Scientist: A leucine sits amid positively charged side chains on one helix of our target, a histidine kinase from Thermodesulfobacteriota, or possibly one domain of it.

The target sequence is: MDLFQLREQFSRDGILMCFNGPFSHSIIEEIGIAIRNHLAAENIARMAVQDVFAVYIEMTQNARNYLTRRDISPAEAGSATIVIARRDEFYSVTSGNVILNDDVEQLRTRIDHIKAQAPDELKKLIRQQLRAEVQPGAMGAGIGLMEMAKRASGRLEYSVRPVDGRHSFFTLTAHI

The starting minibinder, 64 residues long, is: MEEIKKELKKAAKGSYLEFKEVLFKLMVKAYKEGNEKALDALDDFVVDYEPGGFDLEDEIDDLN

Backbone model:
Amino acid sequence: MDLFQLREQFSRDGILMCFNGPFSHSIIEEIGIAIRNHLAAENIARMAVQDVFAVYIEMTQNARNYLTRRDISPAEAGSATIVIARRDEFYSVTSGNVILNDDVEQLRTRIDHIKAQAPDELKKLIRQQLRAEVQPGAMGAGIGLMEMAKRASGRLEYSVRPVDGRHSFFTLTAHI
Amino acid sequence: MEEIKKELKKAAKGSYLEFKEVLFKLMVKAYKEGNEKALDALDDFVVDYEPGGFDLEDEIDDLN
Repeated sequence: MDLFQLREQFSRDGILMCFNGPFSHSIIEEIGIAIRNHLAAENIARMAVQDVFAVYIEMTQNARNYLTRRDISPAEAGSATIVIARRDEFYSVTSGNVILNDDVEQLRTRIDHIKAQAPDELKKLIRQQLRAEVQPGAMGAGIGLMEMAKRASGRLEYSVRPVDGRHSFFTLTAHI
Repeated sequence: MEEIKKELKKAAKGSYLEFKEVLFKLMVKAYKEGNEKALDALDDFVVDYEPGGFDLEDEIDDLN
């Protein structure tokens, strides 16, 4: 790999930060703090800083939680990639991680449904999910994708690329 | 409601992930106690609050 060529690509694509590796709880939090402080120091609107930070956290938590739940090891395919980029006045947060082929259609269906919602309907879905989650037997908030969609002005993009007979590479981009 | 605000302010000094956990536990508690006013206020808070925001304590103080 030629580092100069990589740097030139970062410049052309407006890449501010790229991380590739296993996500621990502490790494997610430490990098998140650094990102928030960096963006705040650049006189960026407070709402844009908060949205980029929130989306970064939700994306990395989704990747980490999925890889853990499906027991996908970091040494094999369990690392994740996250990129934060800026072009003009807009930001993008992009994450990538491996998913099992068995999960692809359920994930497409869920993301497509969330993307189809108007902003008011999205807030209603978030409230409905929270009420379901507080009832006995429920665990954890499943609102991360909806929260990202809300902050991305409803513009989430995803792709799924086959890797092998059991795995695909899932990419999610939020435009802020 | 003052006890809920106290717990949220304590959690707001920690990480974003810690805050989310405390917020959800308070919602579960409000549900179990039948405290619909608290649950409605927390529900609205989750939808509208700014995670990692600079005004988090003010947002907590505005809970009804």

Colleague: All the structures and binding changes here are computed predictions, and none is confirmed by measurement.

Scientist: Does binding survive Y16W in the binder intact?

Colleague: No, it is predicted to weaken. This enlarges an aromatic ring in helix 2, but neither the starting design nor the variant has a reliable placement on the target, so contacts can't explain it.

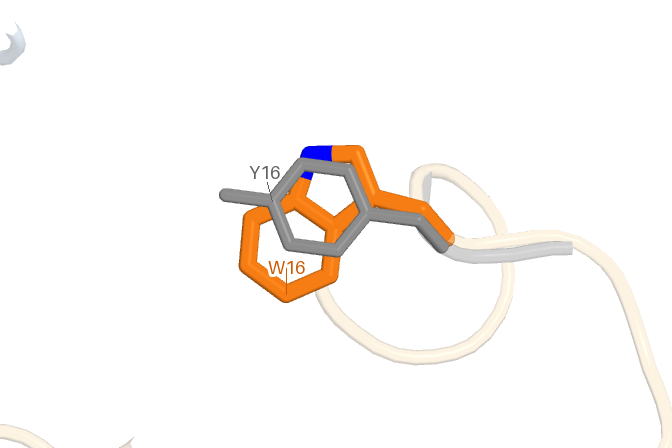
Y16W, with the old side chain gray and the new one orange; target residues, blue in close-ups, are too distant to appear here. Each close-up shows one of several predicted models, with close polar atoms joined by dashes; the text follows the consensus of the predictions, so the two can differ.

Scientist: In which direction does E50W push binding?

Colleague: Nowhere; the prediction stays about level. A loop acid becomes a bulky aromatic, the binding arrangement remains uncertain, and the starting design stays.

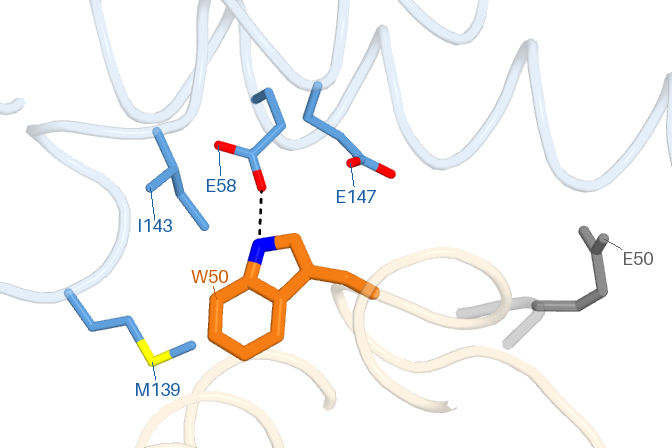
E50W, with target Glu58, Met139, Ile143 and Glu147.

Scientist: Suppose K20F were introduced. What would happen?

Colleague: Binding would probably weaken, according to the prediction. Helix 2 trades a positive charge for a nonpolar ring, with no dependable contacts to interpret.

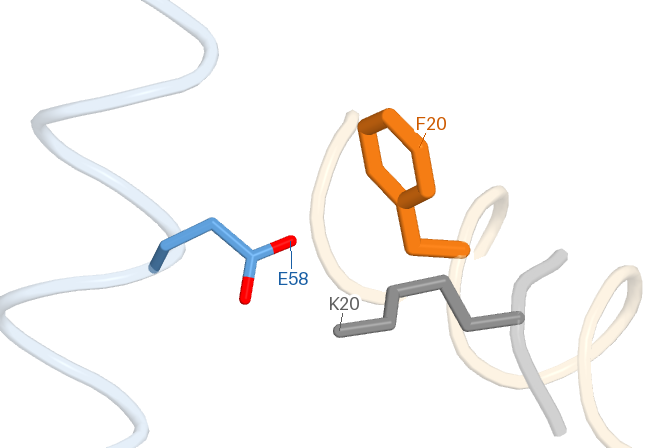
K20F, with target Glu58.

Scientist: Does binding survive S15L, D44T and F54E together?

Colleague: No, predicted binding weakens. Two loop positions and one in helix 3 change at once, and the placement is still unresolved, so none can be singled out.

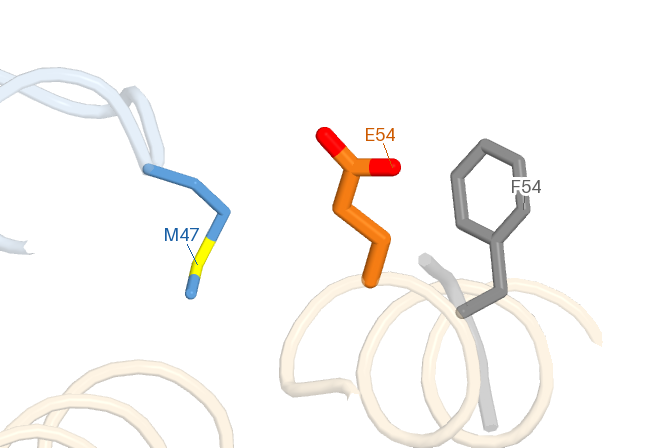
F54E, with target Met47.

Scientist: Which way does L17T push it?

Colleague: Downward, in the prediction. Threonine is less hydrophobic than leucine and less suited to a helix, which might matter in helix 2, though no trustworthy complex supports that.

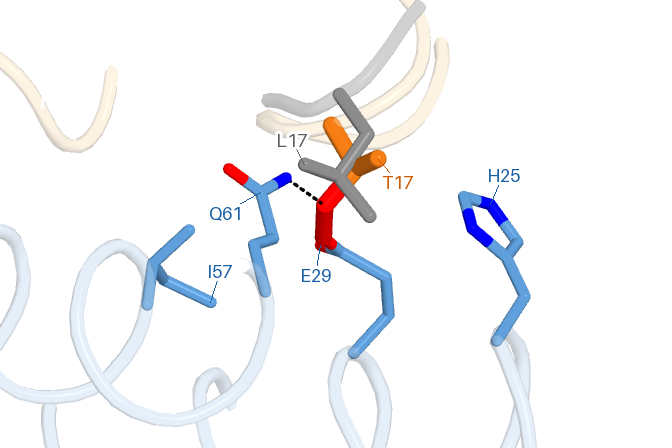
L17T, with target His25, Glu29, Ile57 and Gln61.

Scientist: What would happen with Y16A?

Colleague: Binding is expected to weaken. The placement stays uncertain, but both a larger and a smaller residue fare worse, suggesting that tyrosine suits this position.

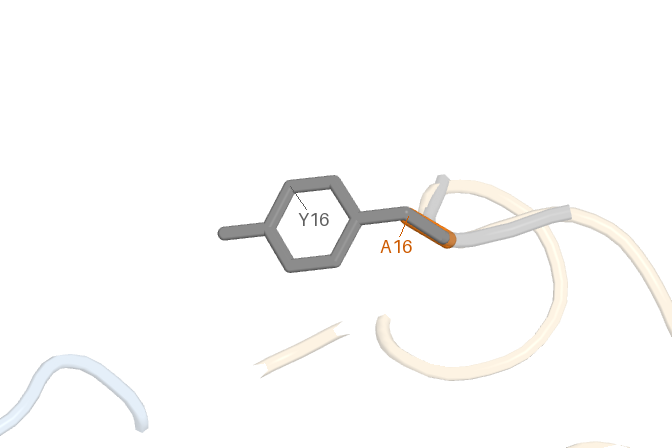
Y16A, with no target residue near enough to draw.

Scientist: Does binding come through S15A, V47I and D55E intact?

Colleague: No, it is computed to weaken. These are modest changes to two loop residues and helix 3, and there is no settled interface to explain their effect.

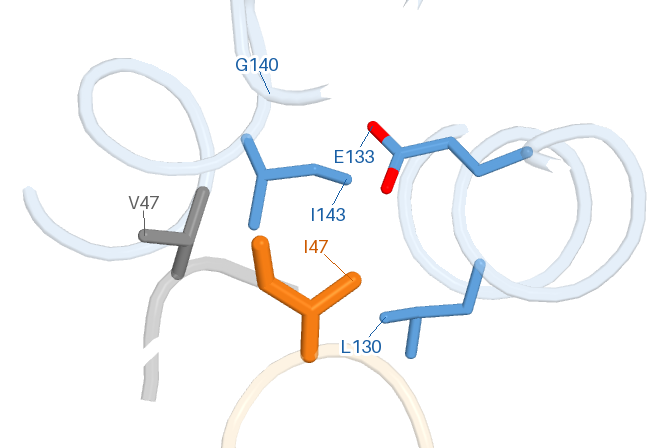
V47I, with target Leu130, Glu133, Gly140 and Ile143.

Scientist: In which direction does M27R push binding?

Colleague: Upward, by prediction, and the binder now has a credible placement. Where Met27 in helix 2 has no assignable contacts, Arg27 lies against target Leu130 and hydrogen-bonds to its backbone. Arginine's long stem and polar tip can do both jobs, which plausibly helps locate the binder. This becomes the best design so far.

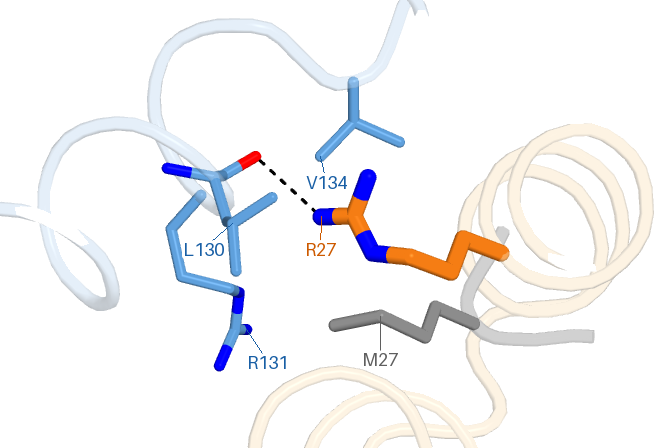
M27R, with target Leu130, Arg131 and Val134.

Scientist: Suppose Y49F were added to that. What then?

Colleague: Probably little change in predicted binding. The binder's loop residue Tyr49 only grazes target Arg151, whereas Phe49 hydrogen-bonds to it through the backbone. Binder Phe24 and Arg27 gain contacts around target Glu133 and Val134, but binder Tyr16 loses its hold on target Ile28 and Glu29. These may cancel, and the mutation isn't kept.

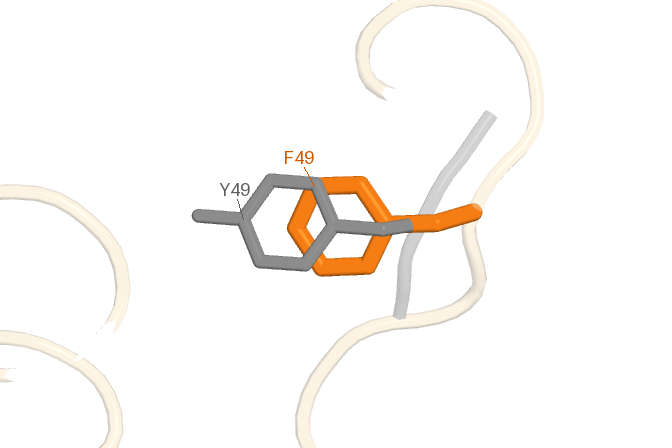
Y49F, with no target residue within drawing range.

Scientist: Does binding survive D43L, V46I and G53D?

Colleague: Yes, and it is predicted to improve greatly. In helix 3, Asp43 forms salt bridges with target Arg127 and Arg131. Leu43 gives those up and nestles against both arginines and Leu130, which suggests that the arginine stems and the leucine form a hydrophobic patch. Binder Ile46 meets Leu130 as valine does, with a little more bulk.

In the loop, Gly53 only brushes target Arg36 and Gln50, while Asp53 pairs with target Arg46. Binder Arg27, Tyr31 and Pro51 also gain packing against target Val134, Gln135 and Phe53 respectively, although Tyr16 lets go of Ile28 and Glu29. The credit can't be divided among the mutations, and all three are carried forward.

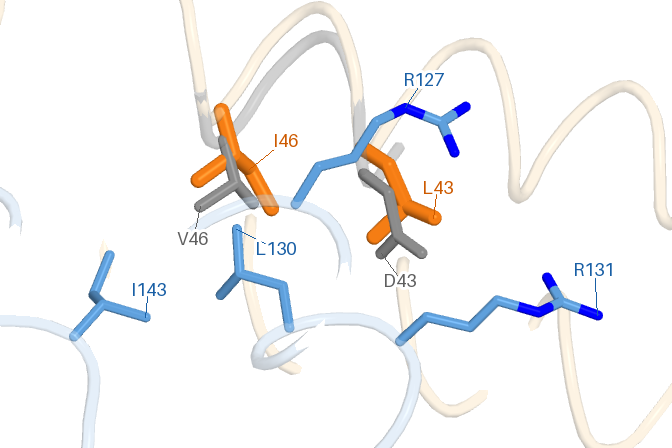
D43L and V46I, with target Arg127, Leu130, Arg131 and Ile143.

Scientist: Where does F24V send binding?

Colleague: Downward, as modelled. Phe24 reaches from helix 2 to target Leu130, whereas valine makes no lasting contact, presumably because it is too short. Binder Arg27 and Pro51 also lose their packing against target Val134 and Phe53. Phe24 stays.

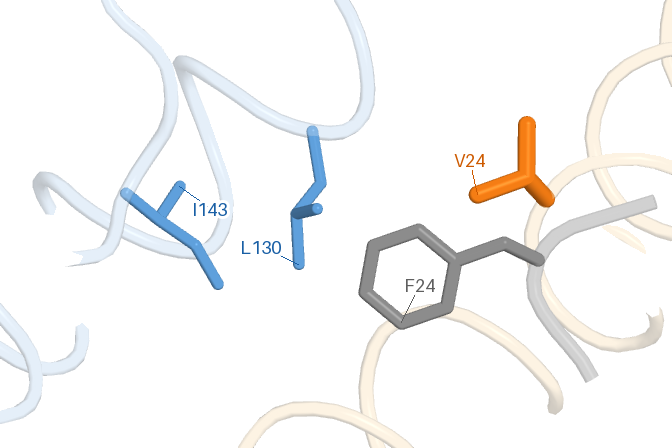
F24V, with target Leu130 and Ile143.

Scientist: Suppose F54Y were introduced. How would binding respond?

Colleague: Little change is expected. Either ring at this loop position rests against target Arg36, and the added hydroxyl finds no new partner. The variant is set aside.

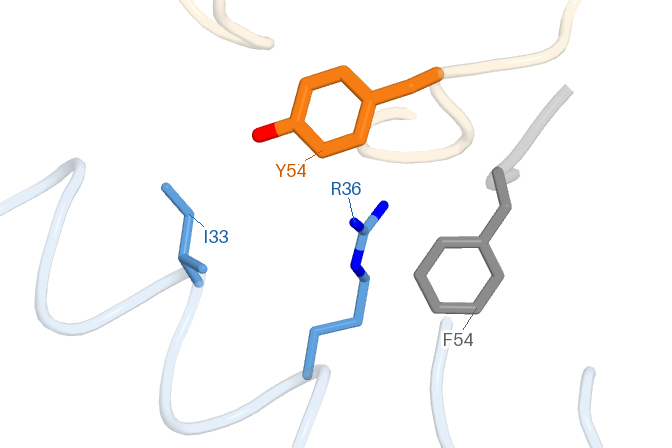
F54Y, with target Ile33 and Arg36.

Scientist: Does binding survive F54D intact?

Colleague: Yes, and the prediction improves. Phe54's contact with target Arg36 disappears and Asp54 has no steady partner, so the benefit may be indirect. Binder Tyr16 regains its hydrogen bonds to the backbone of target Ile28 and Glu29, along with its packing against Glu29. Binder Glu50 also no longer sits near the like charge of target Asp51. Perhaps the loop settles more comfortably. F54D joins the best design so far.

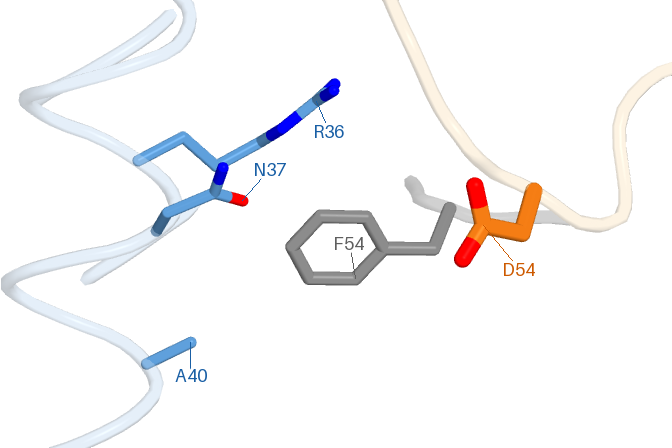
F54D, with target Arg36, Asn37 and Ala40.

Scientist: In which direction do K20Y, E21I and D48F push binding?

Colleague: Sharply downward in the prediction, and the binder no longer docks convincingly. Beforehand, Lys20 in helix 2 forms a salt bridge with target Glu58 and a hydrogen bond with Gln61, and Asp48 in helix 3 pairs with target Lys123. Binder Glu21 hardly reaches target His25. Uncharged rings can't replace those salt bridges, a likely cause, though no one mutation is isolated. None is kept.

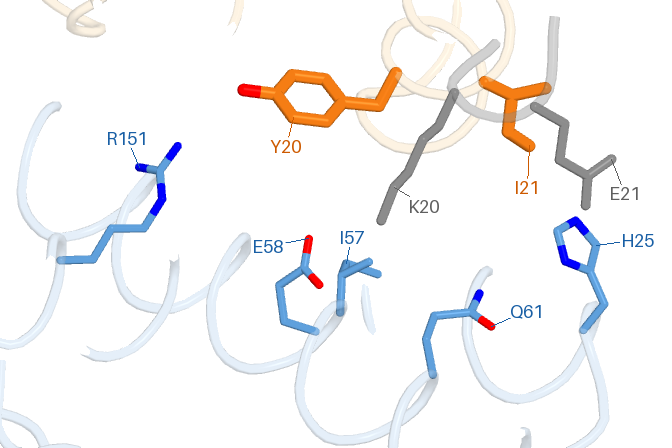
K20Y and E21I, with target His25, Ile57, Glu58, Gln61 and Arg151.

Scientist: What would E50Q do?

Colleague: It would probably weaken binding, going by the prediction. The binder's Glu50 leans on the target's Gln50 and forms a salt bridge with target Arg151. Glutamine keeps the packing but offers Arg151 only a neutral hydrogen bond. Binder Tyr49 adds a backbone hydrogen bond to Arg151, while Tyr16 loses its Ile28 and Glu29 contacts. The negative charge seems to matter, and Glu50 stays.

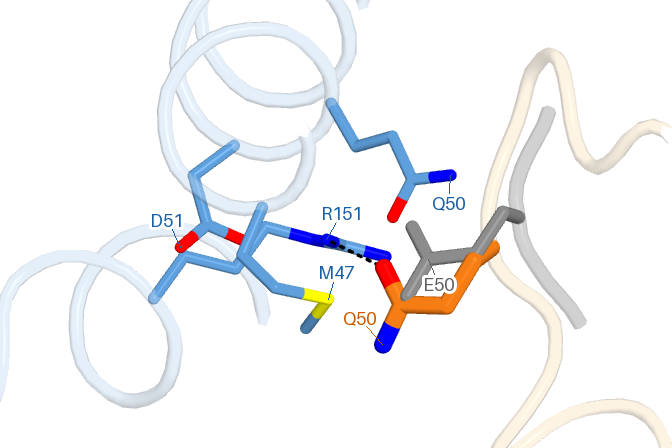
E50Q, with target Met47, Gln50, Asp51 and Arg151.

Scientist: Does binding withstand F24M, E36Q and E50Y together?

Colleague: No, modelled binding weakens. Met24 still touches target Leu130, but in helix 3, Glu36's salt bridge with target Arg131 dwindles to a glancing contact from Gln36. Tyr50 leaves target Gln50 and Arg151 to lie against Phe53, Ala54, Ile57 and Glu58, hydrogen-bonding to the last.

Binder Leu17 gains a backbone hydrogen bond to target Glu29, but Tyr16 loses its hydrogen bonds and Pro51 comes off target Ile57. The lost salt bridges may outweigh the new packing, though the blame can't be assigned. The variant is dropped.

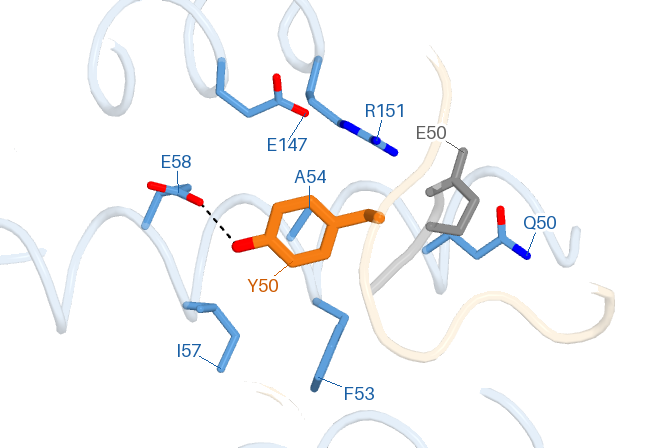
E50Y, with target Gln50, Phe53, Ala54, Ile57, Glu58 and Arg151.

Scientist: Which way does E50D move binding?

Colleague: Nowhere much; predicted binding stays put. Aspartate is shorter but preserves both the packing against target Gln50 and the salt bridge with Arg151, to which binder Tyr49 adds a backbone hydrogen bond. Charge appears to count for more than length. Glu50 is retained.

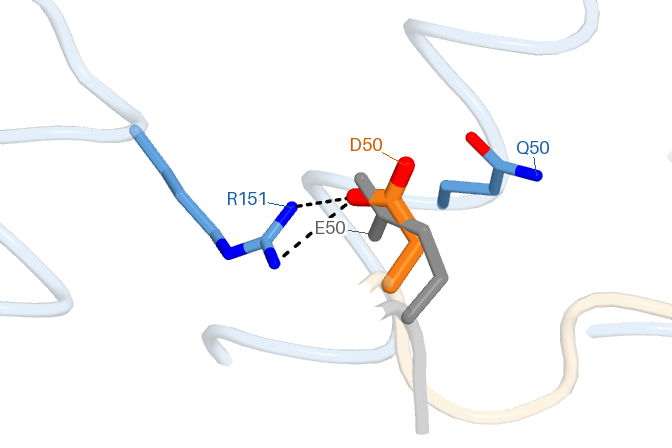
E50D, with target Gln50 and Arg151.

Scientist: Suppose E50R were introduced. What would happen?

Colleague: Binding is predicted to weaken. Arg50 touches target Met47 and pairs with target Asp51, but it puts a positive charge beside Arg151, in place of a salt bridge. Binder Tyr16 also loses its Ile28 and Glu29 contacts. New links from binder Asp54 to target Arg46, and from Tyr49's backbone to Arg151, apparently don't compensate, and the mutation isn't kept. An acid seems preferred here; the indifference to E50W comes from a design with no settled interface.

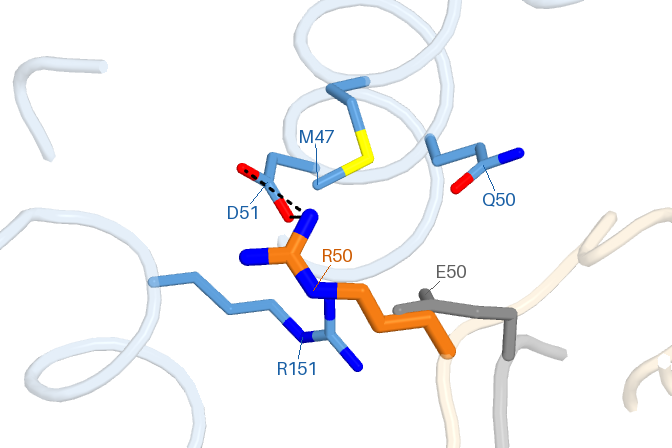
E50R, with target Met47, Gln50, Asp51 and Arg151.

Scientist: Which design is best overall?

Colleague: The one carrying M27R, D43L, V46I, G53D and F54D. It is predicted to bind far better than the start, with a confidently modelled interface.

Its sequence is: MEEIKKELKKAAKGSYLEFKEVLFKLRVKAYKEGNEKALDALLDFIVDYEPGDDDLEDEIDDLN

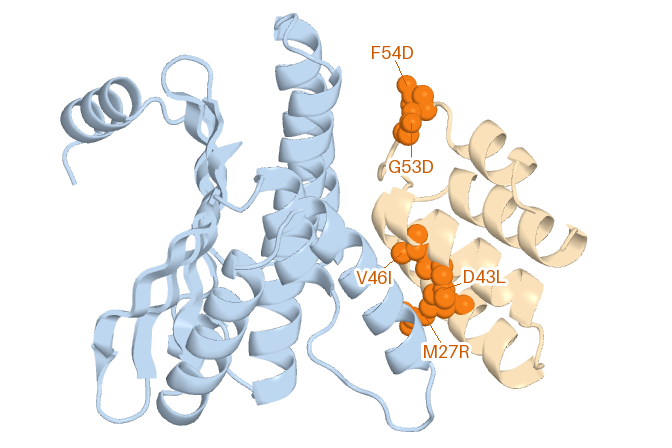
The final complex, with the target pale blue, the binder pale orange and the side chains that differ from the start as orange spheres.

Scientist: So what does this target want from a binder?

Colleague: The predictions favor hydrophobic cover for target Leu130. That means a large side chain such as the binder's Phe24, aliphatic ones such as Leu43 and Ile46, and Arg27 to add a hydrogen bond to the target backbone. At a second patch, around target Ile28, Glu29 and Ile57, they favor the binder's Tyr16 and Leu17.

Around that packing, they favor complementary charges. Binder Lys20 meets target Glu58, Glu36 meets Arg131, Asp40 and Asp44 meet Arg127, and Asp48 meets Lys123. In the binder's loop, either acid serves at position 50, opposite target Arg151, and aspartate does better than an aromatic ring at 54.

They argue against shrinking Phe24 to valine, neutralizing or reversing the charge at 50, and stripping away several salt bridges for aromatic rings. Yet a target arginine doesn't always call for an acid: at binder position 43, where two arginines adjoin Leu130, the favored design has a leucine.